# Nanobody variants against a Flavobacterium nuclear transport factor 2 family protein

The target is a nuclear transport factor 2 family protein from Flavobacterium.

Target sequence: MTNVEQIQNFYASENFRNLKLVDVLFHEDVVIEWNSTIGFFKYNKEDVMKFSKELYENYVSSNVEIRTIFGEGNEVVVRYNYFASTIENPTEMILITQIMVIWEFRDGKIIKGYQCSHLG

Starting nanobody, numbered sequentially along the chain: QWQLVESGGGLVQAGGSLRLSCTASGFTYRPLGMAWYRQTAGNEREWVAFIFLSTLINYAKSVKGRFTISRDNAKNTVYLQMNSLKPEDTAVYYCATVNVGRNRRAELHWGQGTPVTVSS

A model of the two together, with the target as the first chain:
């Protein structure tokens, strides 16, 4: 499975809400740098796993609308819209954030992420 | 009708402490995240601290180590414990929440602010 195919599968499989897939796909030494409109975040593997668990527990489903995806070397560039539904209203999808990210692979796993996002 | 209500501001001597709180009510959906911002006269609001769900926390460099954000999900309340206060911390402090806005999109919703004055 190519790096692009792994990312496509990740986003099609509930993405960060899929704890098992997150654990397999993200390298033990992963670092994600996330510049958002509400702050800068730097995550390690433990942070990713906690985030994944909280998303799973607090949201019913998610859907990723990929707008741009391509691979170059060990990097995959993705621009996408992230939707989720809530426990309070599980039949309605909410546009949570629009994201541009560069995922860097090493040994078939994500080792680095450079993420920028805008709410809604 | 939703509300964000801040409290706990006031006058304090340099080196002192204050605890701000902000309670969210009347939202259809639970908050995705809650944040504190601050603003001095003639300047843009600046980000101070953010908590996403309950696990992803970050701080502005100027307050890291002195301020602590925490959250009580049962009360939809976020707290900002401010220790070792400096005159530079003087500002109006605003609570913000990431929640559903127009057209089912996530956006920031703002409280009215609570003034904090740190005397030298």
């Amino acid at each position: 499975m190519t790096n692009v195919e792994q990312i496509q599968n990740f986003y099609a499989s509930e993405n960060f809400r899929n704890l098992k897939l997150v654990d397999v796909l993200f390298h033990e030494d992963v670092v994600i740098e996330w510049n958002s409109t509400i702050g800068f975040f730097k995550y390690n593997k433990e942070d990713v796993m906690k985030f994944s668990k909280e998303l799973y527990e607090n949201y019913v489903s998610s859907n990723v609308e990929i707008r741009t995806i391509f691979g170059e070397g060990n990097e995959v560039v993705v621009r996408y819209n992230y939707f989720a539904s809530t426990i309070e209203n599980p039949t309605e999808m909410i546009l949570i954030t629009q994201i541009m990210v560069i995922w860097e692979f090493r040994d078939g796993k994500i080792i680095k992420g450079y993420q920028c996002s805008h709410l809604g | 009708q939703w509300q964000l209500v801040e409290s706990g501001g006031g006058l304090v001597q340099a080196g002192g402490s204050l605890r701000l709180s902000c309670t969210a009510s009347g939202f259809t959906y639970r908050p995705l995240g809650m944040a504190w911002y601050r603003q001095t006269a003639g300047n843009e609001r600046e980000w101070v601290a953010f908590i996403f769900l309950s696990t992803l926390i970050n701080y502005a460099k100027s307050v890291k180590g002195r301020f602590t954000i925490s959250r009580d999900n049962a009360k939809n309340t976020v707290y900002l414990q401010m220790n070792s206060l400096k005159p530079e911390d003087t500002a109006v402090y605003y609570c913000a929440t990431v929640n559903v806005g127009r057209n089912r999109r996530a956006e920031l919703h703002w409280g009215q602010g609570t003034p904090v004055t740190v005397s030298s």

All structures and effects on binding are computed predictions, presumably reasonable estimates but not measurements.

## The CDR loops and the target's acidic residues

Trial 1 applies Thr55Val/Ala106Glu/Leu108Gly to the starting design, the initial reference. Binder Thr55 hydrogen-bonds to target Glu54, Ala106 pairs its backbone with target Leu95 and Gly120, and Leu108 rests against target Ile38 and Leu119. Following these mutations, the target is predicted to be bound far worse than by the reference. No reliable complex emerges. A lost hydroxyl, an added charge and a missing hydrophobic side chain could each contribute.

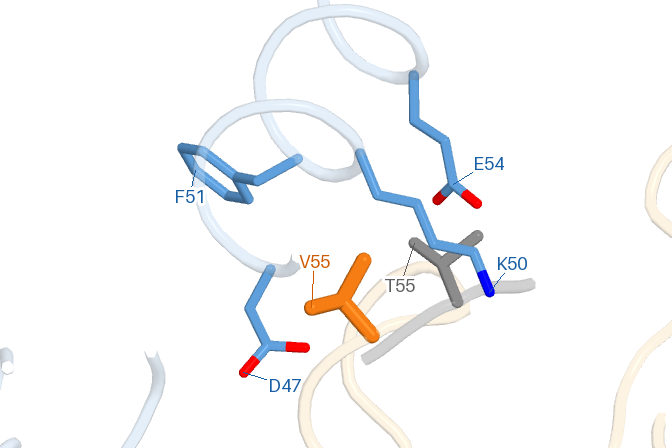
Thr55Val beside target Asp47, Lys50, Phe51 and Glu54, with the old side chain gray, the new one orange and target residues blue. These views use one predicted model apiece and draw its polar contacts as dashes; the discussion ignores those that don't recur across predictions.

Trial 2 makes Glu107Arg, where the glutamate only grazes target Leu119. The predicted verdict is an impaired binder. The arginine finds no stable partner, and the local contacts do not explain the loss.

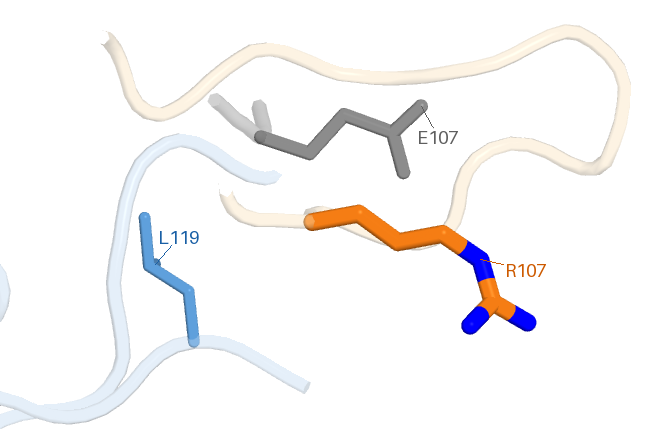
Glu107Arg beside target Leu119.

Trial 3, Tyr29Lys, replaces a CDR1 ring that lies against target Thr86, Asn89 and Ile94 and hydrogen-bonds to Asn89 and Glu92. The computed result is a loss in binding relative to the reference. Lysine merely brushes target Glu88, suggesting that positive charge near this acidic loop cannot replace the ring and its hydroxyl.

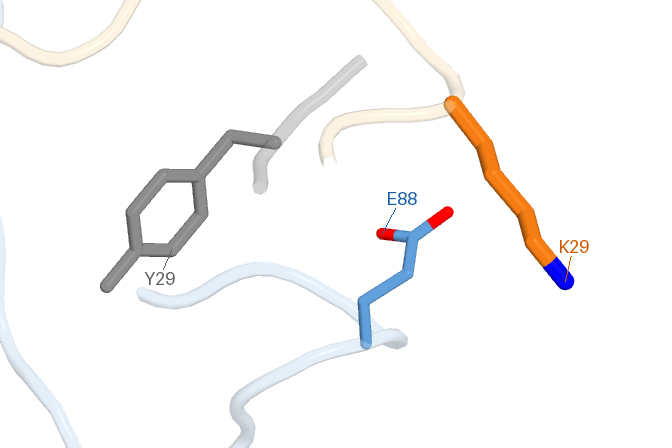
Tyr29Lys near target Glu88, with the old binder overlaid on the new pose.

Trial 4 combines Leu32Ile/Phe52Tyr/Val100Pro, one mutation per CDR. The original residues touch target Tyr59, Phe51 with Leu55, and Ile94, respectively. With these mutations, predicted binding weakens. The binder shifts: Ile32 meets target Ile96, Tyr52 hydrogen-bonds to target Ser36, and Pro100 only skims target Leu95. No single mutation can be blamed.

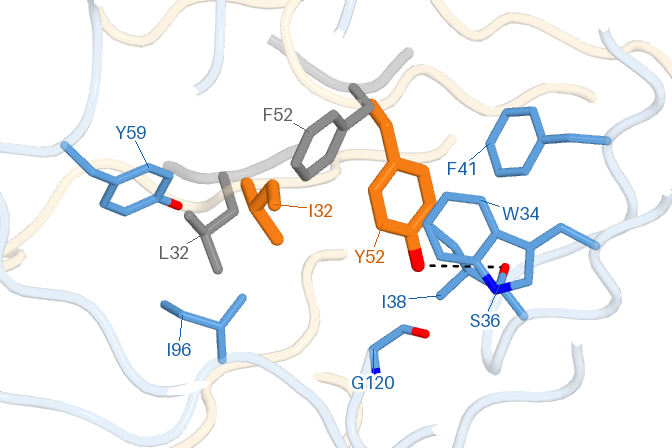
Phe52Tyr and Leu32Ile among target Trp34, Ser36, Ile38, Phe41, Tyr59 and Ile96.

Trial 5 makes Arg104Ile in CDR3. The arginine forms a salt bridge with target Glu92, lies along Ile94 and pairs its backbone with Leu95. Following this mutation, the target is expected to be bound far worse than by the reference. The binder has no dependable placement, plausibly because the salt bridge helps hold CDR3 in position.

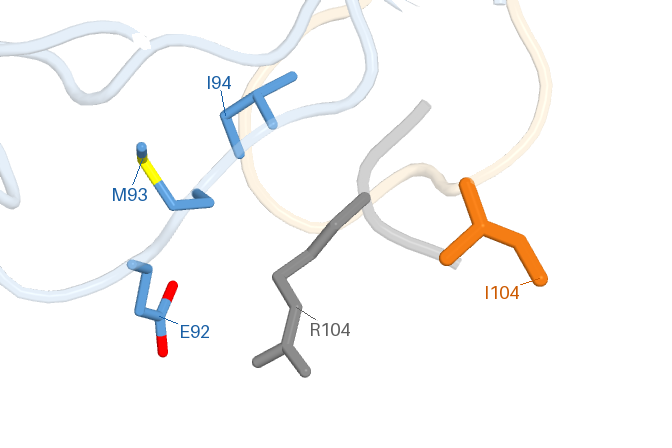
Arg104Ile overlaid on the reference pose, with target Glu92, Met93 and Ile94.

Trial 6, Arg104Leu, replaces the same partner of target Glu92. The predicted verdict is a severely impaired binder, again without a reliable complex. Leucine lacks isoleucine's β-branch, so the shared loss of a long, charged side chain is a likelier cause than branching.

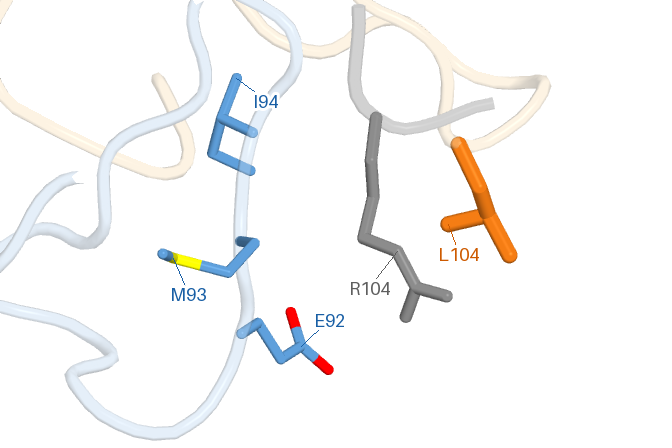
Arg104Leu overlaid on the reference pose, with target Glu92, Met93 and Ile94.

Trial 7 combines Arg30Lys/Val98Lys/Arg104Gln. Binder Arg30 forms a salt bridge with target Glu88 and a hydrogen bond with target Asn58, Val98 touches target Leu119, and Arg104 pairs with target Glu92. Modelled binding shows a loss relative to the reference. In a shifted pose, Lys30 reaches target Tyr59 and the backbone of target Asn58, while Lys98 and Gln104 make only marginal contact. Losing both salt bridges probably matters, though polar glutamine may be less disruptive at 104 than isoleucine or leucine.

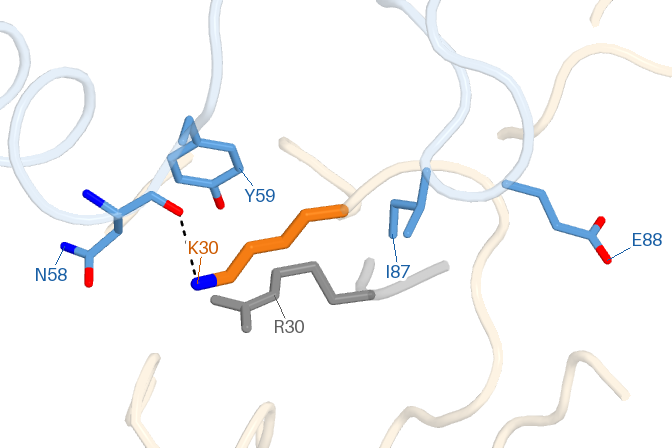
Arg30Lys with target Asn58, Tyr59, Ile87 and Glu88.

Trial 8 tests Thr28His/Arg30His/Asn58Glu. Binder Thr28 grazes target Glu88, Arg30 pairs with that glutamate, and binder Asn58 touches target Phe41 and bonds to the Phe40 backbone. With these mutations, predicted binding weakens. His28 contacts target Glu88, His30 contacts target Asn58, and Glu58 stays against target Phe41. The missing salt bridge and hydrogen bonds may account for the decline.

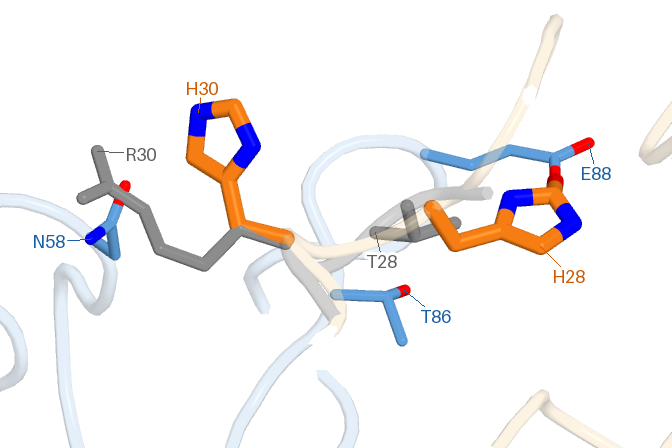
Arg30His and Thr28His near target Asn58, Thr86 and Glu88, with the old binder overlaid on the new pose.

Trial 9, Arg30Leu, changes only the CDR1 residue that links target Asn58 and Glu88. Following this mutation, the target is predicted to be bound worse than by the reference. Leucine settles against target Tyr59 and the binder moves. Together with the lysine and histidine variants, this suggests that arginine's reach and multiple hydrogen-bond donors suit the site.

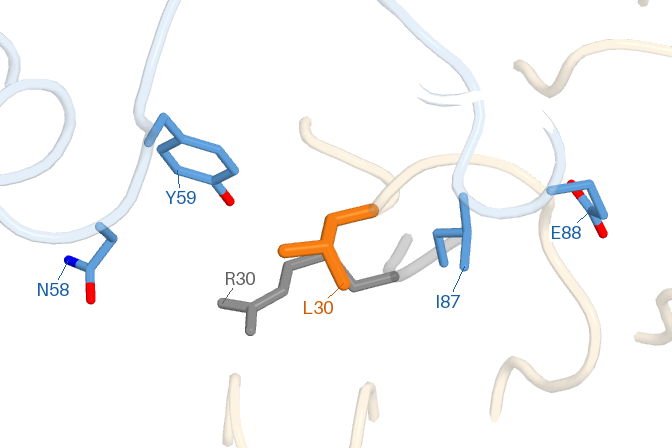
Arg30Leu with target Asn58, Tyr59, Ile87 and Glu88.

## The hydrophobic surfaces at target Ile38 and Tyr59

Trial 10 introduces Leu32Phe/Ala35Ile/Phe50Ile, still on the starting design. Binder Leu32 touches target Tyr59, Ala35 has no lasting contact, and Phe50 covers target Ile38 and Phe41. The predicted verdict is an improved binder, which becomes the reference. Phe32 spans target Tyr59, Thr86 and Ile96, Ile35 reaches target Ile38, and Ile50 lies along target Ile38 to Phe41. Fuller hydrophobic packing is a likely reason, although the three contributions are not separated.

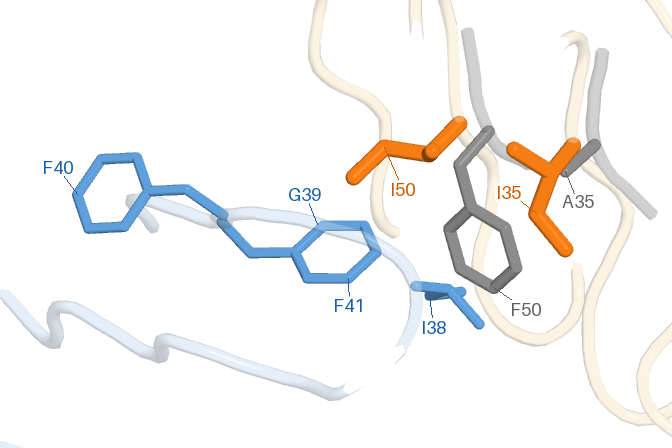
Phe50Ile and Ala35Ile with target Ile38, Gly39, Phe40 and Phe41.

Trial 11, Phe32Val, replaces the ring spanning target Tyr59, Thr86 and Ile96. The computed result is a loss in binding relative to the reference. Valine keeps only the Tyr59 contact and appears too short to bridge this patch.

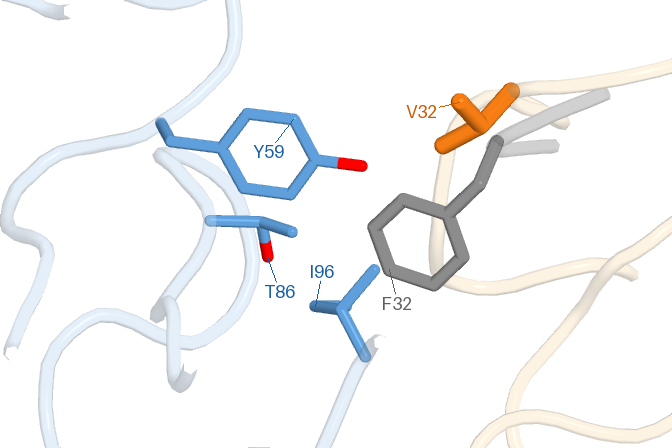
Phe32Val with target Tyr59, Thr86 and Ile96.

Trial 12 makes Leu53Phe in CDR2, where leucine touches target Phe51, Glu54, Leu55 and Tyr59. With this mutation, predicted binding improves, and the variant becomes the reference. The ring lies against target Glu54, Leu55, Asn58 and Tyr59, and binder Tyr37 gains a hydrogen bond to the target Ile38 backbone. A broad aromatic face probably covers the end of this helix better than leucine does.

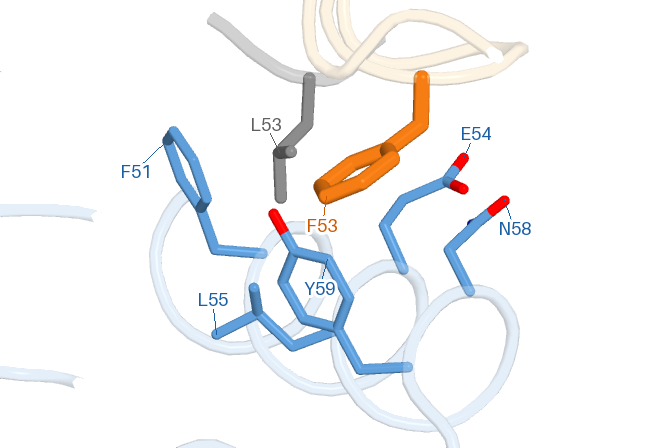
Leu53Phe with target Phe51, Glu54, Leu55, Asn58 and Tyr59.

## The target helix at CDR2 and the strand at CDR3

Trial 13 combines Tyr29Lys/Thr55Asp/Arg105Tyr. Binder Tyr29 touches target Thr86, Glu88 and Asn89, Thr55 bonds to target Glu54, and Arg105 contacts target Leu95 and bonds to the Gly120 backbone. Following these mutations, the target is expected to be bound far worse than by the reference. Lys29 retains only target Glu88, Asp55 disengages, and Tyr105 keeps its neighbors without the hydrogen bond. Repulsion between Asp55 and target Glu54 may compound the cost already seen for Tyr29Lys.

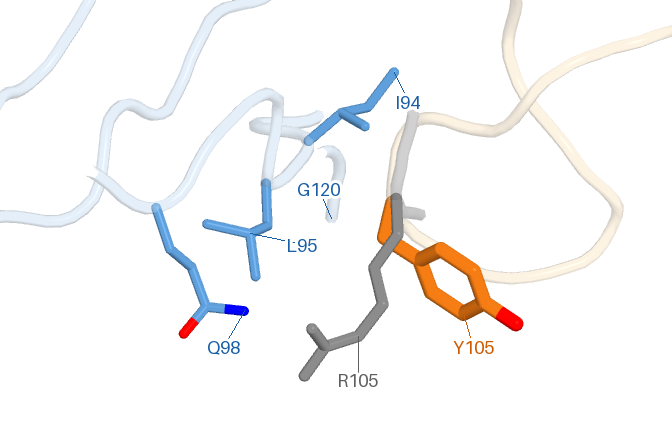
Arg105Tyr with target Ile94, Leu95, Gln98 and Gly120.

Trial 14 tests Ile50Phe/Thr55Ser/Glu107Arg. Binder Ile50 touches target Ile38 and Phe41, Thr55 bonds to target Glu54, and Glu107 grazes target Leu119. The predicted verdict is an improved binder, and all three mutations enter the reference. Each position keeps its partners, while binder Phe52 moves toward target Glu54 and Leu55. These contacts do not clearly explain the gain. Glu107Arg alone is unfavorable in the starting design, so its effect is either outweighed here or dependent on context.

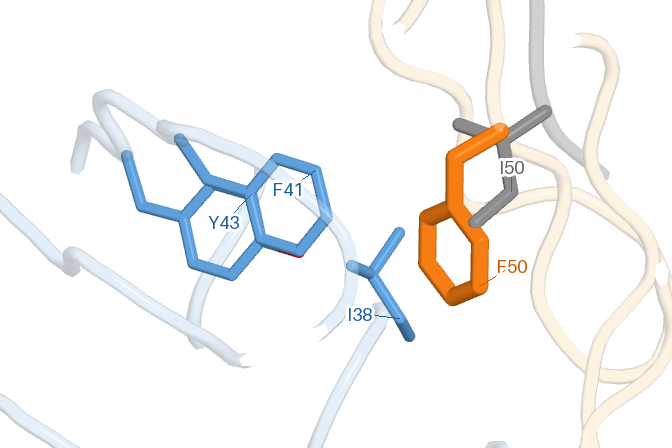
Ile50Phe with target Ile38, Phe41 and Tyr43.

Trial 15 makes Ile35Ala/Phe53Asn/Arg104Thr. Binder Ile35 touches target Ile38, Phe53 covers target Glu54, Asn58 and Tyr59, and Arg104 pairs with target Glu92. Modelled binding shows a large loss relative to the reference, and no trustworthy pose results. Removing hydrophobic surface together with the salt bridge is the probable cause.

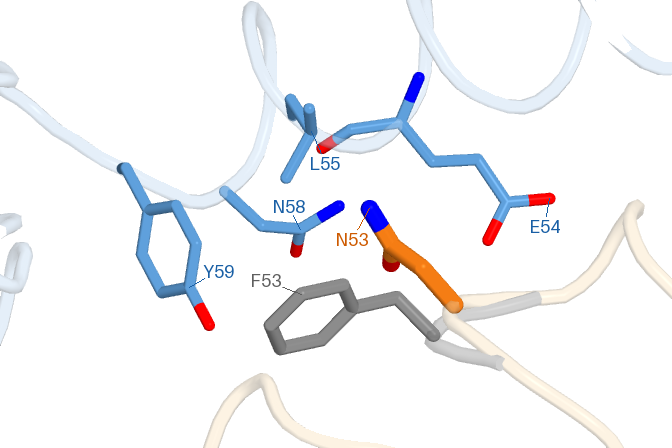
Phe53Asn overlaid on the reference pose, with target Glu54, Leu55, Asn58 and Tyr59.

Trial 16 introduces Arg30Ser/Ile35Trp/Ala106His. Binder Arg30 bonds to target Asn58 and Glu88, Ile35 touches target Ile38, and Ala106 sits against target Ile96 while pairing with the Leu95 and Gly120 backbones. With these mutations, predicted binding weakens sharply. The binder repositions: Ser30 has no stable partner, Trp35 meets target Leu119, and His106 bonds to target Leu95 but not Gly120. The two larger side chains may not fit the original arrangement.

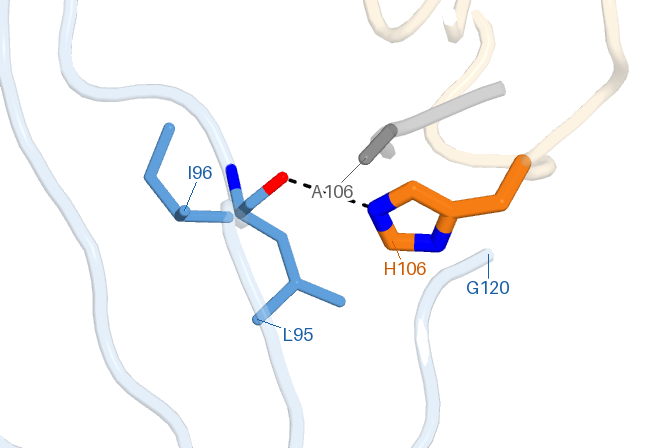
Ala106His near target Leu95, Ile96 and Gly120, with the old binder overlaid on the new pose.

Trial 17, Ser55Asn, changes a hydrogen-bond partner of target Glu54. Following this mutation, the target is predicted to be bound about as well as by the reference, which keeps serine. Asparagine preserves this position's bonds to Glu54, although neighboring binder residues lose some of theirs. The site apparently accepts more than one small, neutral donor.

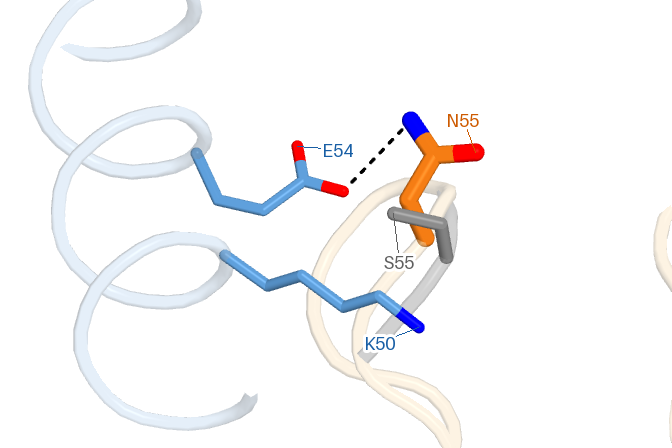
Ser55Asn with target Lys50 and Glu54.

Trial 18 combines Leu56Val/Val100Glu/Ala106Met. Binder Leu56 nestles among target Tyr43, Asp47, Lys50 and Phe51, Val100 touches target Ile94, and Ala106 touches target Ile96. The computed result is a large loss in binding relative to the reference. Val56 falls out of contact and Glu100 brings a negative charge close to target Glu92, whereas Met106 retains alanine's contacts. The first two mutations are therefore the likelier causes, though neither is tested alone.

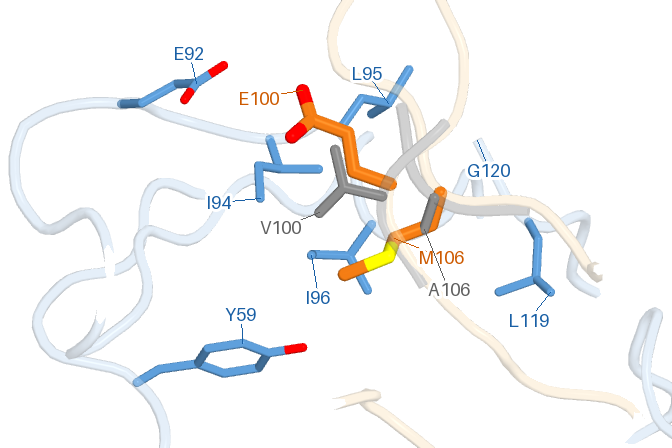
Ala106Met and Val100Glu with target Glu92, Ile94, Leu95, Ile96 and Gly120.

Trial 19 tests Ser55Thr/Leu56Tyr/Leu108Phe. Binder Ser55 bonds to target Glu54, Leu56 sits by target Tyr43 and Phe51, and Leu108 touches target Leu119. The predicted verdict is a severely impaired binder, whose placement is uncertain. Earlier references accommodate Thr55, so crowding by one or both new rings is the more plausible explanation.

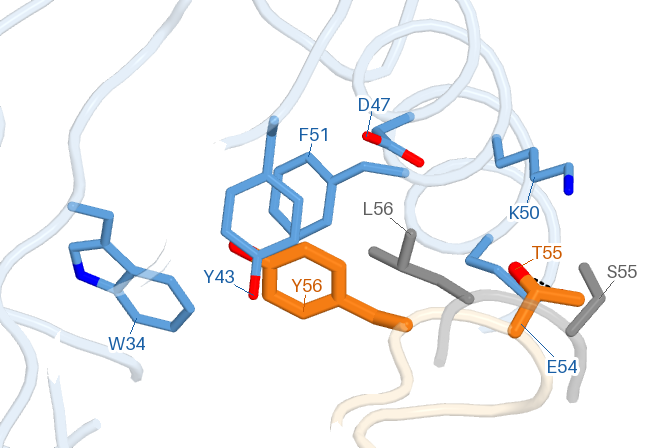
Leu56Tyr and Ser55Thr overlaid on the reference pose, with target Trp34, Tyr43, Asp47, Lys50, Phe51 and Glu54.

## The interface as a whole

The best design is that of trial 14, predicted to bind far better than the start. It carries Leu32Phe/Ala35Ile/Leu53Phe/Thr55Ser/Glu107Arg, with position 50 back at phenylalanine.

Final sequence: QWQLVESGGGLVQAGGSLRLSCTASGFTYRPFGMIWYRQTAGNEREWVAFIFFSSLINYAKSVKGRFTISRDNAKNTVYLQMNSLKPEDTAVYYCATVNVGRNRRARLHWGQGTPVTVSS

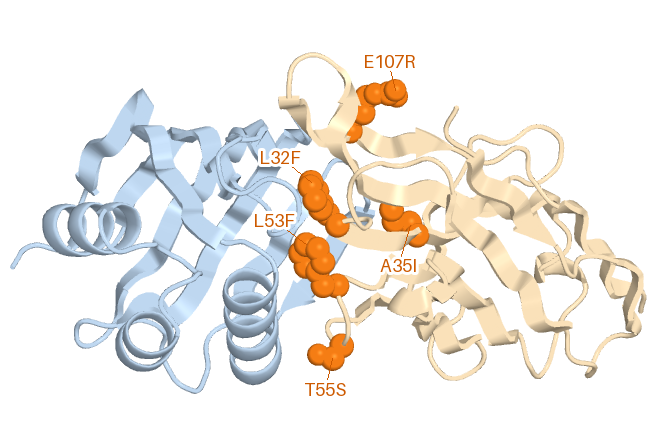
The final complex, with the target pale blue, the binder pale orange and side chains that differ from the start as orange spheres.

The predictions favor broad hydrophobic coverage. Binder Phe32 bridges target Tyr59, Thr86 and Ile96, and Phe53 covers the end of the target helix, with single mutations supporting both rings. Evidence is less direct for Ile35 and Phe50 around target Ile38, Phe52 and Leu56 along the helix, Val100 on target Ile94 and Leu108 on target Leu119, because these positions change only in combinations.

The predictions also favor specific polar partners: Arg104 for target Glu92, Tyr29 for the target loop from Thr86 to Glu92, Arg30 between target Asn58 and Glu88, and small neutral donors at binder positions 54 and 55 for target Glu54. The CDR3 backbone at 104 and 106 pairs with target Leu95.

They disfavor replacing Arg30, Arg104 or Tyr29 and shrinking Phe32. More tentatively, they argue against acidic residues at binder positions 55 and 100, which face target glutamates, against resizing Leu56 or Leu108, and against a side chain as bulky as tryptophan at 35.